# Substitutions in a minibinder against a Variovorax WD40-like Beta Propeller Repeat

The target was a WD40-like Beta Propeller Repeat protein from Variovorax.

Target sequence: MNMMRLEGQNFAELKAPTDAQIRRRVLALQSAGKHSYASLTSEDGSYVQVAGGQATCMVERFDPTTGKRERAFHDKPSPVFPDGTLLVFGAGELTLKSDEWFVADPVVEIFLCFKEHRQYPDTVSWRAAPGF

Starting binder sequence: MSRKELIEKALEIASSERSLHRLRQAFYDRVVNYYNGNLSDEIIKEVKEIIEIFKHSGGNADFVEEKLKGASPFLLDSLFSFLKDFIKEEQ

Predicted starting complex, target first:
């Protein structure tokens, strides 16, 4: 069993976080607030991370065995934000494609799937990311 | 502050591409949070229209005010409540 660490902007690190702790931290994120990113990291160095919050979330994952850093997307593009729209958050800004915007509830599920080593939801796909 | 004064101040704060987009993100988040993620297609369309008005404003409060005449009273109330908070937080 890999020990996970949950980190984030202005959050105390949580070792071996519970599902409830992960849910609470992710749902508390706000893109324009003091809590605008979080990462869940496994002992092997793999991670999932979110920037933003509420309805303006971006998710990336990293696999150290392949060196792949990937950004999540889903089939339905944002009805509001076209390709090339910035996500602004506490650590900077990112340019997103319209299908890379998530609301926080799916992000919680992505984090829980990562924690439990389960398949991600079928609605979530991954593509190469430029990183932070 | 009057509604026009709120628009003027918000546009002063959101004078760069980055800060203008931060305003647009935060308003969208506010509306989605109010509806707990259950937005009708009509509400989504109205929110998009308001966001586009600010995106294309060029810093011109008169244009924003004129374009907002077509918005529903509920979304206008939400917008101006949001703008009050946005201005307070950025100062």
């Amino acid at each position: 069993m890999n020990m996970m660490r949950l980190e984030g902007q202005n959050f105390a690190e949580l070792k071996a976080p519970t599902d409830a702790q992960i849910r609470r931290r992710v749902l508390a994120l706000q893109s324009a607030g003091k809590h605008s990113y979080a990462s869940l990291t496994s002992e092997d160095g793999s991670y999932v991370q979110v920037a933003g919050g509420q309805a303006t979330c971006m998710v990336e994952r990293f696999d150290p065995t392949t060196g792949k850093r990937e950004r999540a997307f889903h089939d339905k593009p944002s009805p509001v934000f076209p390709d090339g729209t910035l996500l602004v958050f506490g650590a900077g800004e990112l340019t997103l494609k319209s299908d890379e915007w998530f609301v926080a509830d799916p992000v919680v599920e992505i984090f829980l799937c990562f924690k439990e080593h389960r398949q991600y939801p079928d609605t979530v796909s991954w593509r190469a990311a430029p990183g932070f | 502050m009057s509604r026009k004064e709120l628009i003027e101040k918000a546009l002063e704060i959101a004078s760069s591409e980055r800060s203008l987009h931060r305003l647009r993100q935060a308003f969208y988040d506010r509306v989605v949070n109010y509806y707990n993620g259950n937005l009708s297609d009509e509400i989504i369309k109205e929110v998009k229209e308001i966001i586009e008005i600010f995106k294309h404003s060029g810093g011109n409060a008169d244009f924003v005010e004129e374009k907002l005449k077509g918005a529903s009273p509920f979304l206008l109330d939400s917008l101006f409540s949001f703008l009050k908070d946005f201005i307070k937080e950025e100062q």

Every structure and effect reported here came from computational prediction, not measurement.

## p.Gln25Ser

Gln25, in binder helix 2, lay against target Thr56, Leu87 and Val88 and hydrogen-bonded to the Val88 backbone. For predicted binding, p.Gln25Ser was harmful. The mutant could not be placed reliably on the target, perhaps because serine was too short to reach that backbone. The starting design was retained.

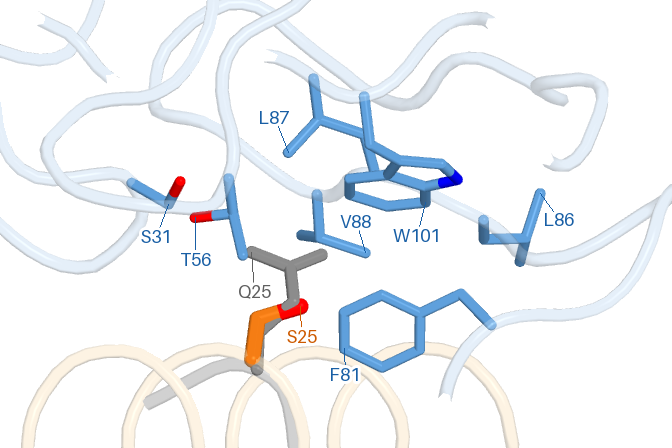
Binder p.Gln25Ser (old side chain gray, new orange) beside target Thr56, Leu87 and Val88 (blue). These views use one predicted model apiece and draw its polar contacts as dashes; only those that persist from model to model count as bonds in the text.

## p.His21Ala

His21, in binder helix 2, touched target Phe81 and Leu86 and hydrogen-bonded to the Leu86 backbone. With p.His21Ala, the binder was expected to bind far more tightly. Alanine gave up that bond but rested against target Leu86 and Val88, while binder Glu17 reached Leu86 and binder Arg18 bonded to the target Gly92 backbone. The small side chain probably let the helix settle more closely against the target strand. This substitution was carried forward.

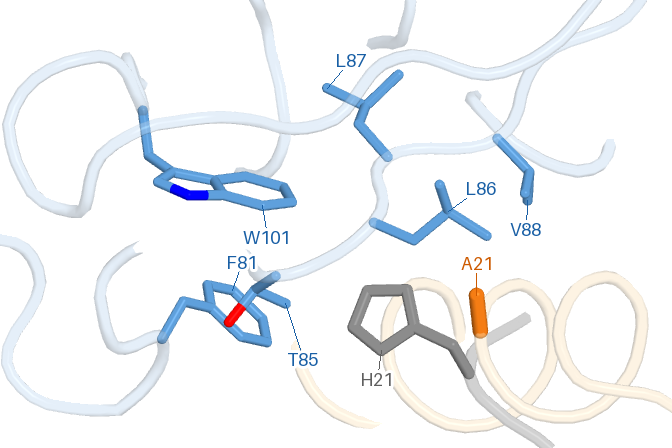
Binder p.His21Ala with target Phe81, Leu86 and Val88.

## p.Ala21Leu and p.Arg22Lys

Binder Ala21 contacted target Leu86 and Val88, and its neighbour Arg22 contacted target Ala32 and Val88. Together, p.Ala21Leu and p.Arg22Lys yielded a binder predicted to grip much less firmly than the best design so far. Leucine kept alanine's partners, but lysine lost Val88, and the contacts just gained by binder Glu17 and Arg18 disappeared. Renewed bulk at position 21 may have been responsible, although the substitutions were not separated. Neither was kept.

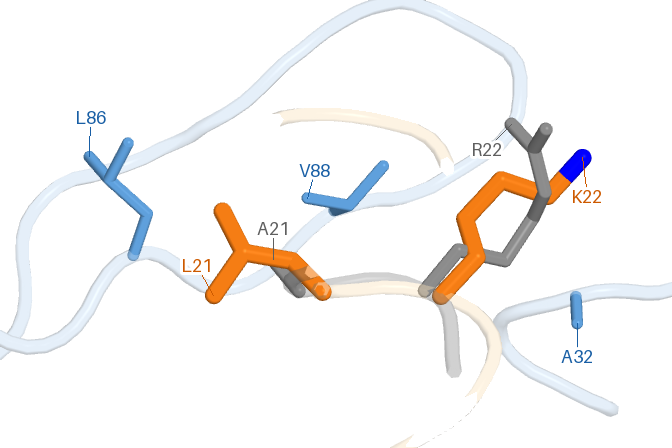
Binder p.Ala21Leu and p.Arg22Lys with target Ala32, Leu86 and Val88.

## p.Tyr28Phe and p.Lys48His

Binder Tyr28, in helix 2, met target Ala55, Val80 and Phe81, while binder Lys48, in helix 3, met Val80. In this binder, p.Tyr28Phe with p.Lys48His greatly reduced modelled binding and was discarded. His48 still touched Val80, but Phe28 did not. Binder Arg18 lost its bonds to the target backbone, although new contacts included a salt bridge from binder Asp41 to target Lys76. Either substitution could have disturbed the seating of helix 2.

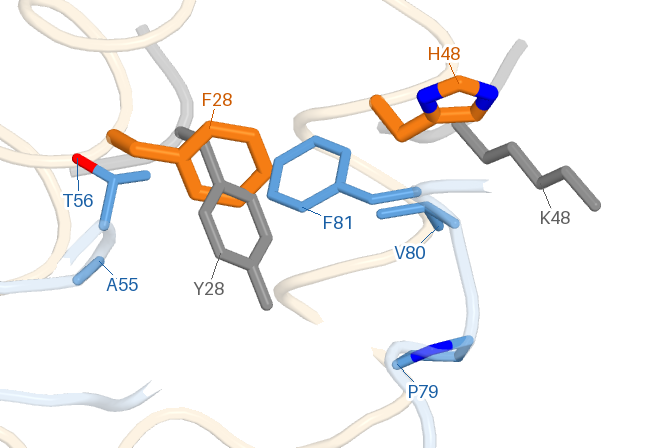
Binder p.Tyr28Phe and p.Lys48His with target Ala55, Val80 and Phe81.

## p.Arg18Glu and p.Asp29Asn

In helix 2, binder Arg18 touched target Val88, bonded to the Phe89 and Gly92 backbone and formed a salt bridge with Glu93. Binder Asp29 lay against target Gln54 and Thr56, hydrogen-bonding to the backbone of Ala55 and Thr56 and to the Thr56 side chain. For computed binding, p.Arg18Glu with p.Asp29Asn was detrimental, and the pair was dropped. Glu18 put a negative charge near target Glu93, and Asn29 lost the Thr56 backbone bond. Both repulsion and poorer hydrogen bonding plausibly contributed.

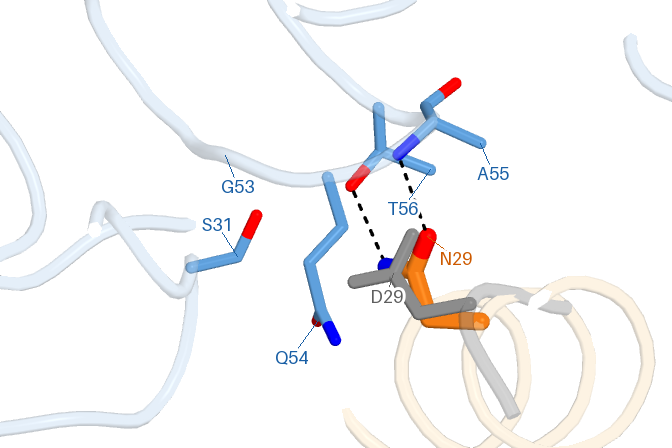
Binder p.Asp29Asn with target Gln54, Ala55 and Thr56.

## p.Arg24Glu, p.Asp29Phe and p.Ser40Asn

Binder Arg24, in helix 2, touched target Phe81, Asp29 held the target's Gln54–Thr56 loop, and Ser40, in a binder loop, had no stable partner. With p.Arg24Glu, p.Asp29Phe and p.Ser40Asn, the binder was expected to bind far less tightly. No reliable arrangement of the complex emerged, and the mutant was set aside. Phenylalanine's inability to make aspartate's hydrogen bonds offered one possible explanation.

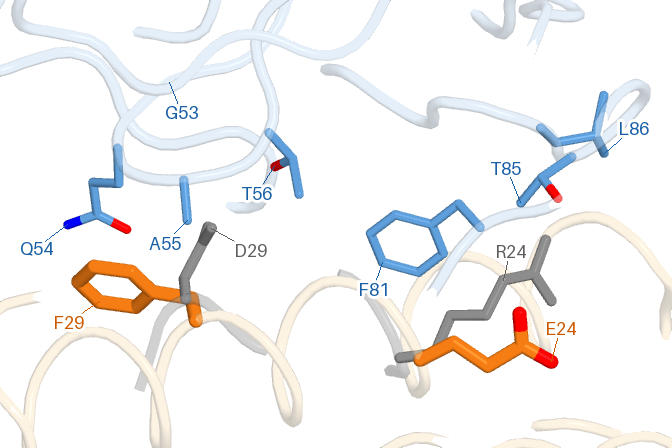
Binder p.Asp29Phe and p.Arg24Glu with target Ala55, Thr56 and Phe81.

## p.Asp29Val and p.Ile44Glu

Binder Asp29 bonded to target Ala55 and Thr56, and Ile44, in binder helix 3, rested on target Pro79. Combining p.Asp29Val and p.Ile44Glu gave a much weaker predicted grip than that of the best design so far. Glu44 still met Pro79, and Val29 touched target Gln54 and Thr56 without hydrogen bonds. Nonpolar contact probably could not replace those bonds, though a charge beside proline may also have been costly. Neither substitution was retained.

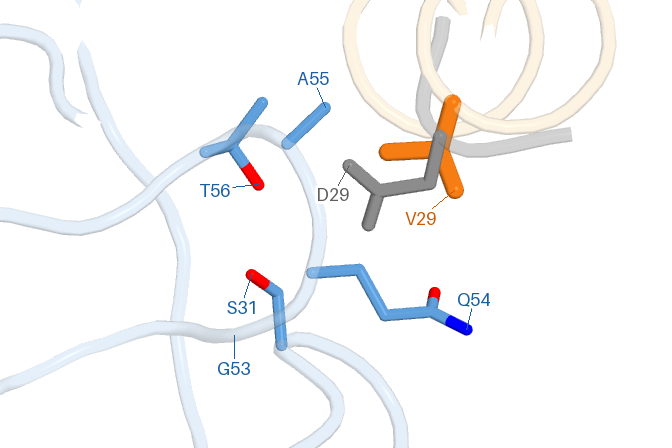
Binder p.Asp29Val with target Gln54, Ala55 and Thr56.

## p.Arg24Asn and p.Gln25Asn

Binder Arg24 leaned on target Phe81, while binder Gln25 touched target Thr56, Leu87 and Val88 and bonded to the Val88 backbone. In this binder, p.Arg24Asn with p.Gln25Asn boosted predicted binding. Asn24 only grazed Phe81, but Asn25 touched Leu87 and bonded to the target backbone at both Leu86 and Val88. The shorter amide, able to donate and accept hydrogen bonds, appeared to suit the strand well enough to offset the loss of binder Arg18's backbone bonds. Both substitutions were carried forward.

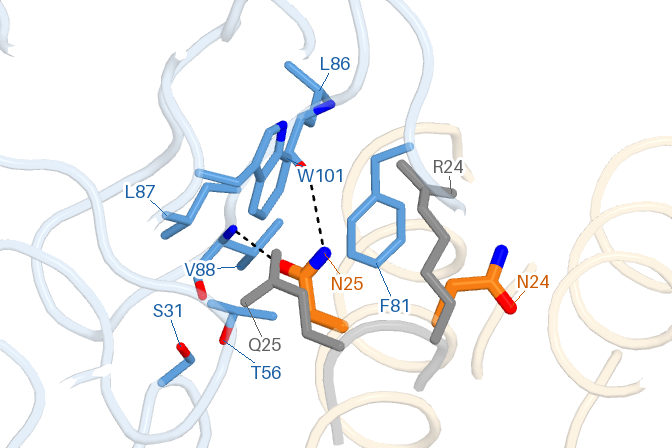
Binder p.Gln25Asn and p.Arg24Asn with target Phe81, Leu86, Leu87 and Val88.

## p.Leu75Met

Leu75, in binder helix 5, made no lasting contact with the target. For modelled binding, p.Leu75Met was essentially inconsequential. Methionine likewise found no partner, as might be expected of a conservative exchange outside the interface. The best design so far was unchanged.

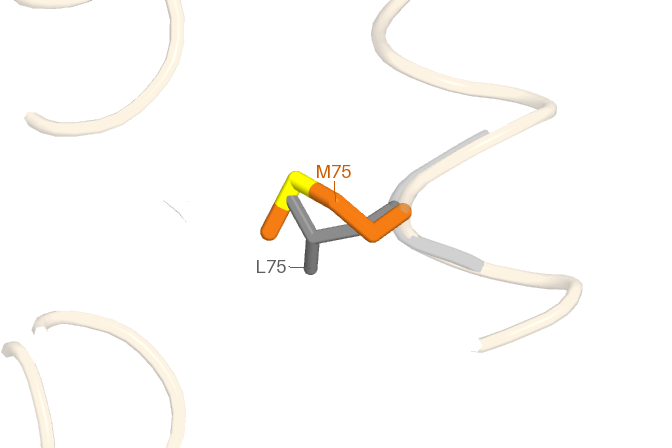
Binder p.Leu75Met, with no target residue near enough to be drawn.

## p.Glu17Lys and p.Asp29Met

Glu17, in binder helix 2, touched target Leu86, and binder Asp29 bonded to target Ala55 and Thr56. With p.Glu17Lys and p.Asp29Met, much looser binding was predicted, and neither was kept. The binder shifted: Lys17 had no stable partner, Met29 lay among target Thr56, Phe81, Leu87, Val88 and Trp101, and binder Arg18 and Ala21 lost contacts. Methionine may have favored this more hydrophobic site at the expense of the original fit.

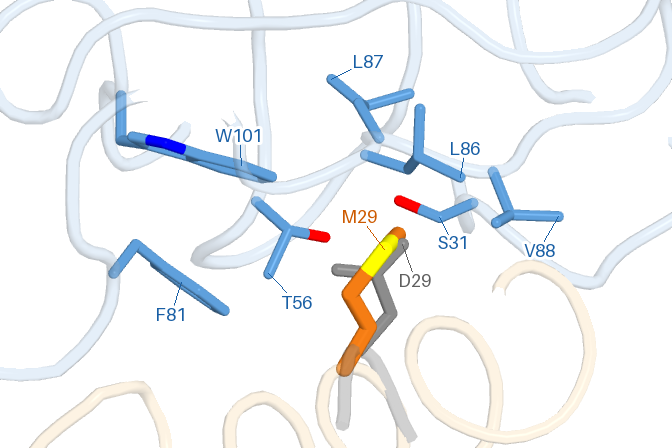
Binder p.Asp29Met near target Thr56, Phe81, Leu87 and Trp101, with the old binder overlaid on the new pose.

## p.Asp29Trp, p.Val47Tyr and p.Lys48Leu

Binder Asp29 engaged the target's Gln54–Thr56 loop; in binder helix 3, Val47 brushed target Val80 and Lys48 rested against it. The substitutions p.Asp29Trp, p.Val47Tyr and p.Lys48Leu yielded a binder computed to hold far less firmly than the best design so far. Tyr47 and Leu48 both met Val80, but binder Ile51 lost it. Trp29 touched target Gln54 and Ala55 without hydrogen bonding, a likely part of the cost. The mutant was discarded.

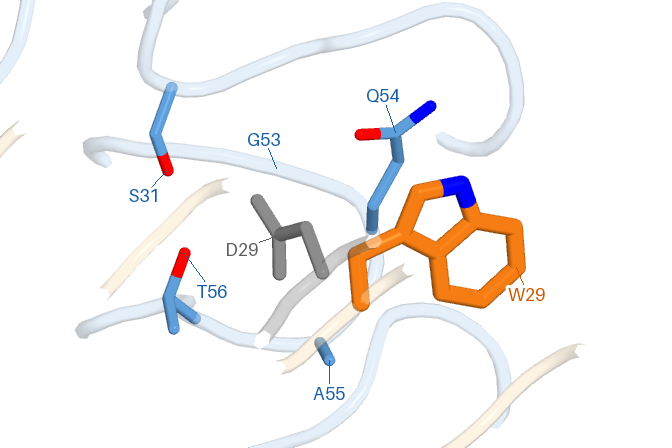
Binder p.Asp29Trp with target Gln54, Ala55 and Thr56.

## p.Asn25Gln

Binder Asn25 touched target Leu87 and bonded to the backbone on either side of it. In this binder, p.Asn25Gln reduced predicted binding, so asparagine stayed. Glutamine bonded to target Ser31 and Val88 but not Leu86, which binder Ala21 also ceased to touch. Because binder Asn24 remained, this mutant isolated position 25 and suggested that paired backbone bonds mattered more than glutamine's longer reach.

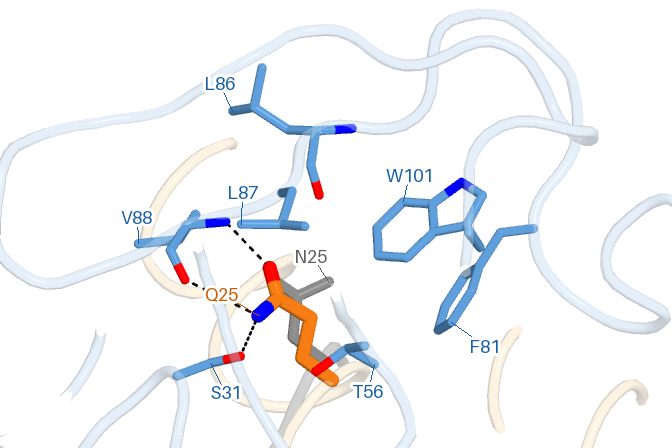
Binder p.Asn25Gln with target Ser31, Leu86 and Val88.

## p.Arg22Trp

Binder Arg22 lay against target Ala32 and Val88. For predicted binding, p.Arg22Trp was very harmful and was not adopted. Tryptophan touched the same residues, so the contacts did not explain the result. The loss of arginine's charge or flexibility may have mattered.

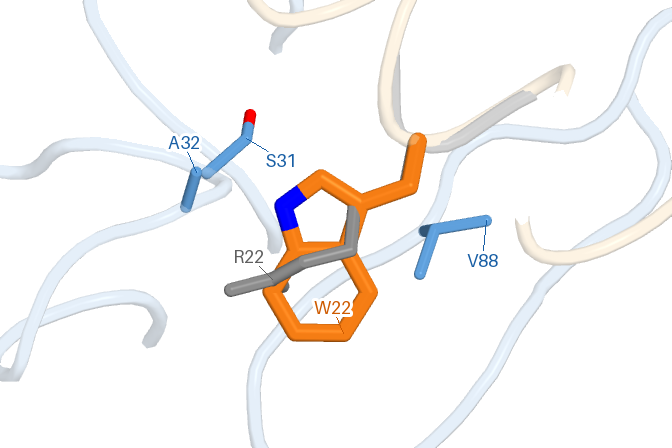
Binder p.Arg22Trp with target Ser31, Ala32 and Val88.

## p.His56Glu, p.Phe74Glu and p.Leu75Met

Binder His56, in helix 3, and Phe74 and Leu75, in helix 5, had no persistent target contacts. With p.His56Glu, p.Phe74Glu and p.Leu75Met, the binder was expected to bind more tightly, and all three were carried forward. The new residues also lacked stable partners, leaving the gain unexplained by contacts. Since p.Leu75Met alone had been neutral, the glutamates may have acted through overall charge or the binder's fold.

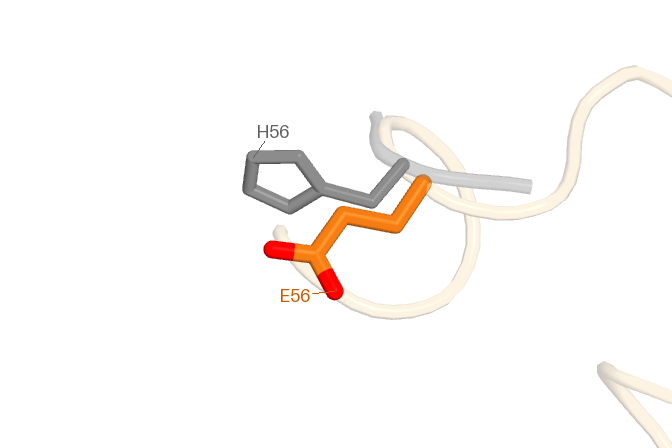
Binder p.His56Glu, with no target residue close enough to be shown.

## p.Asn25Gln alongside Glu56, Glu74 and Met75

In the updated binder, Asn25 still bridged the backbone of target Leu86 and Val88. Here p.Asn25Gln yielded a binder predicted to grip less firmly than the best design so far. Glutamine again exchanged the Leu86 bond for one to target Ser31, supporting the inference that the shorter amide matched the strand better. Asparagine was retained.

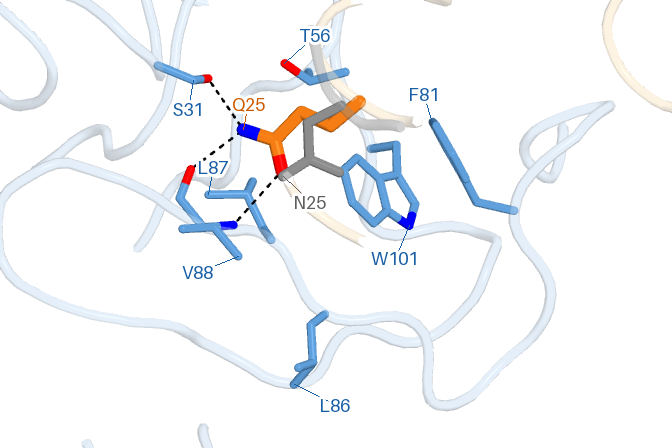
Binder p.Asn25Gln with target Ser31, Thr56, Leu86 and Val88.

## p.Glu17Asp and p.Arg22Tyr

Binder Glu17 touched target Leu86, while binder Arg22 contacted target Ala32 and Val88 and now also bonded to the Ala32 backbone. In this binder, p.Glu17Asp with p.Arg22Tyr lowered computed binding. The shorter Asp17 scarcely reached Leu86, and Tyr22 kept arginine's partners without the hydrogen bond. Either loss could have contributed, and neither substitution was kept.

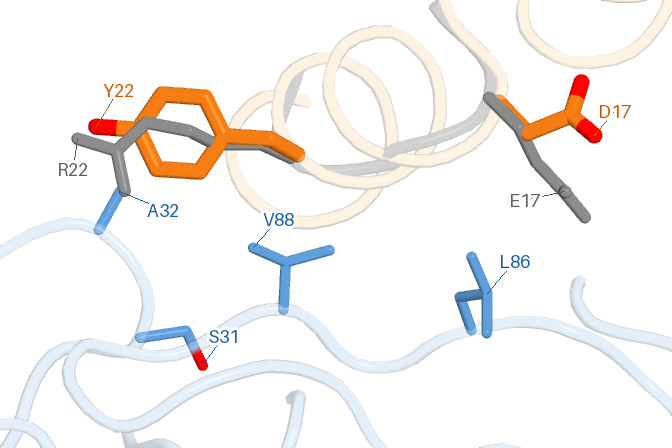
Binder p.Arg22Tyr and p.Glu17Asp with target Ala32, Leu86 and Val88.

## p.Arg22Leu and p.Asp29Met

Binder Arg22 bonded to target Ala32, and binder Asp29 to target Ala55 and Thr56. For modelled binding, p.Arg22Leu with p.Asp29Met was severely damaging. The binder moved, placing Leu22 on target Leu86 and Met29 against target Thr56, Phe81 and Leu87, while binder Glu17 and Arg18 lost contacts. The polar bonds had probably helped keep helix 2 in register. The pair was dropped.

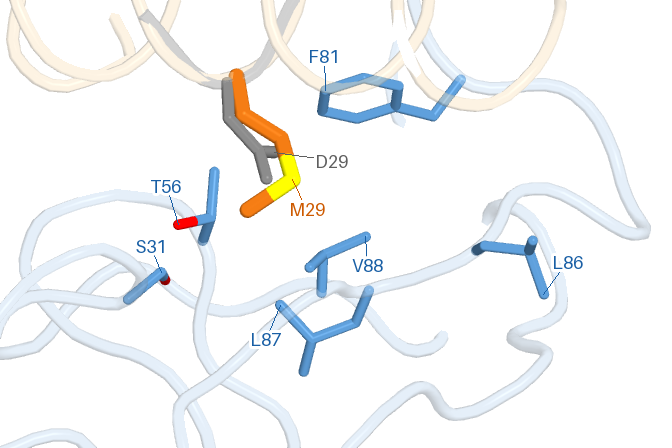
Binder p.Asp29Met near target Thr56, Phe81 and Leu87, with the old binder superimposed on the new pose.

## p.Arg22Met, p.Asn24Tyr and p.Asp29His

Binder Arg22 met target Ala32 and Val88, Asn24 skimmed target Phe81, and Asp29 bonded to target Ala55 and Thr56. With p.Arg22Met, p.Asn24Tyr and p.Asp29His, the binder was expected to bind much less tightly. Tyr24 lay against target Phe81 and Thr85, but Met22 lost Ala32, and His29 lost the Thr56 backbone bond while keeping the others. The added aromatic contact apparently could not compensate, although no single substitution could be blamed. None was retained.

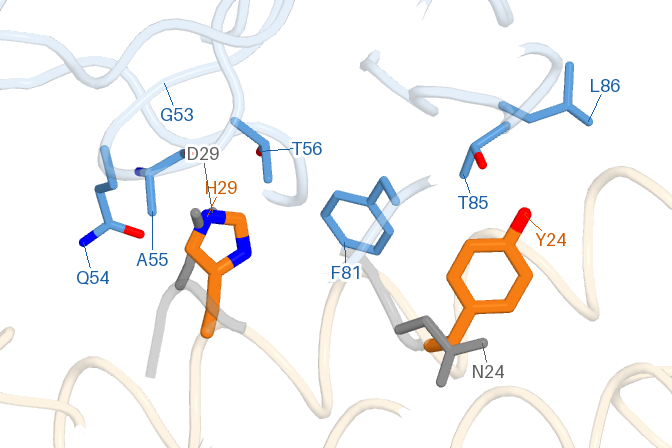
Binder p.Asp29His and p.Asn24Tyr with target Ala55, Thr56, Phe81 and Thr85.

## The best design and what the predictions favored

The best design overall carried p.His21Ala, p.Arg24Asn, p.Gln25Asn, p.His56Glu, p.Phe74Glu and p.Leu75Met. It was predicted to bind far better than the starting design, with a confidently modelled interface.

Final binder sequence: MSRKELIEKALEIASSERSLARLNNAFYDRVVNYYNGNLSDEIIKEVKEIIEIFKESGGNADFVEEKLKGASPEMLDSLFSFLKDFIKEEQ

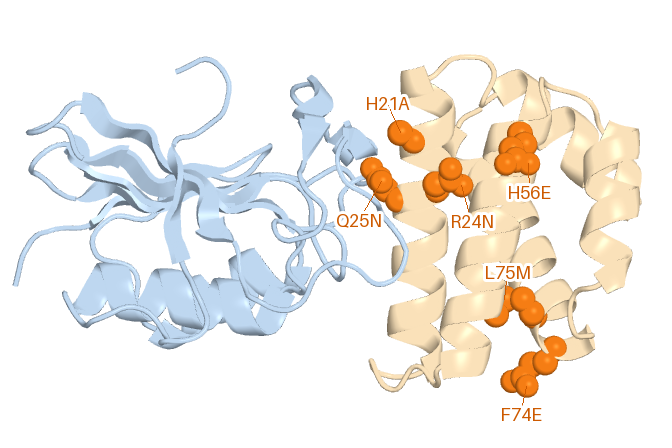
The final complex, with the target pale blue, the binder pale orange and side chains that differ from the start as orange spheres.

The predictions favored an interface carried by binder helix 2, with short polar side chains bonding to the target backbone. Binder Asn25 suited the target's Leu86–Val88 strand better than glutamine, which in turn outperformed serine. Binder Asp29 suited the target's Gln54–Thr56 loop, probably because its carboxylate accepted bonds from both backbone and threonine. Every mutant replacing it fared worse, although each carried other substitutions.

Around these anchors, the predictions favored a small residue at binder position 21, arginine at 18 opposite target Glu93, and arginine at 22 beside target Ala32. Binder Glu17 reached target Leu86, binder Tyr28 covered target Ala55, Val80 and Phe81, and binder Val32 also met Ala55. From helix 3, binder Ile44, Lys48 and Ile51 covered target Pro79 and Val80.

The choices to avoid, as far as these often combined substitutions showed, were bulk at binder position 21, aromatic rings at 22, negative charge at 18 and hydrophobic residues at 29. Additional nonpolar contact did not rescue predicted binding in mutants that had lost hydrogen bonds to the target's Gln54–Thr56 loop.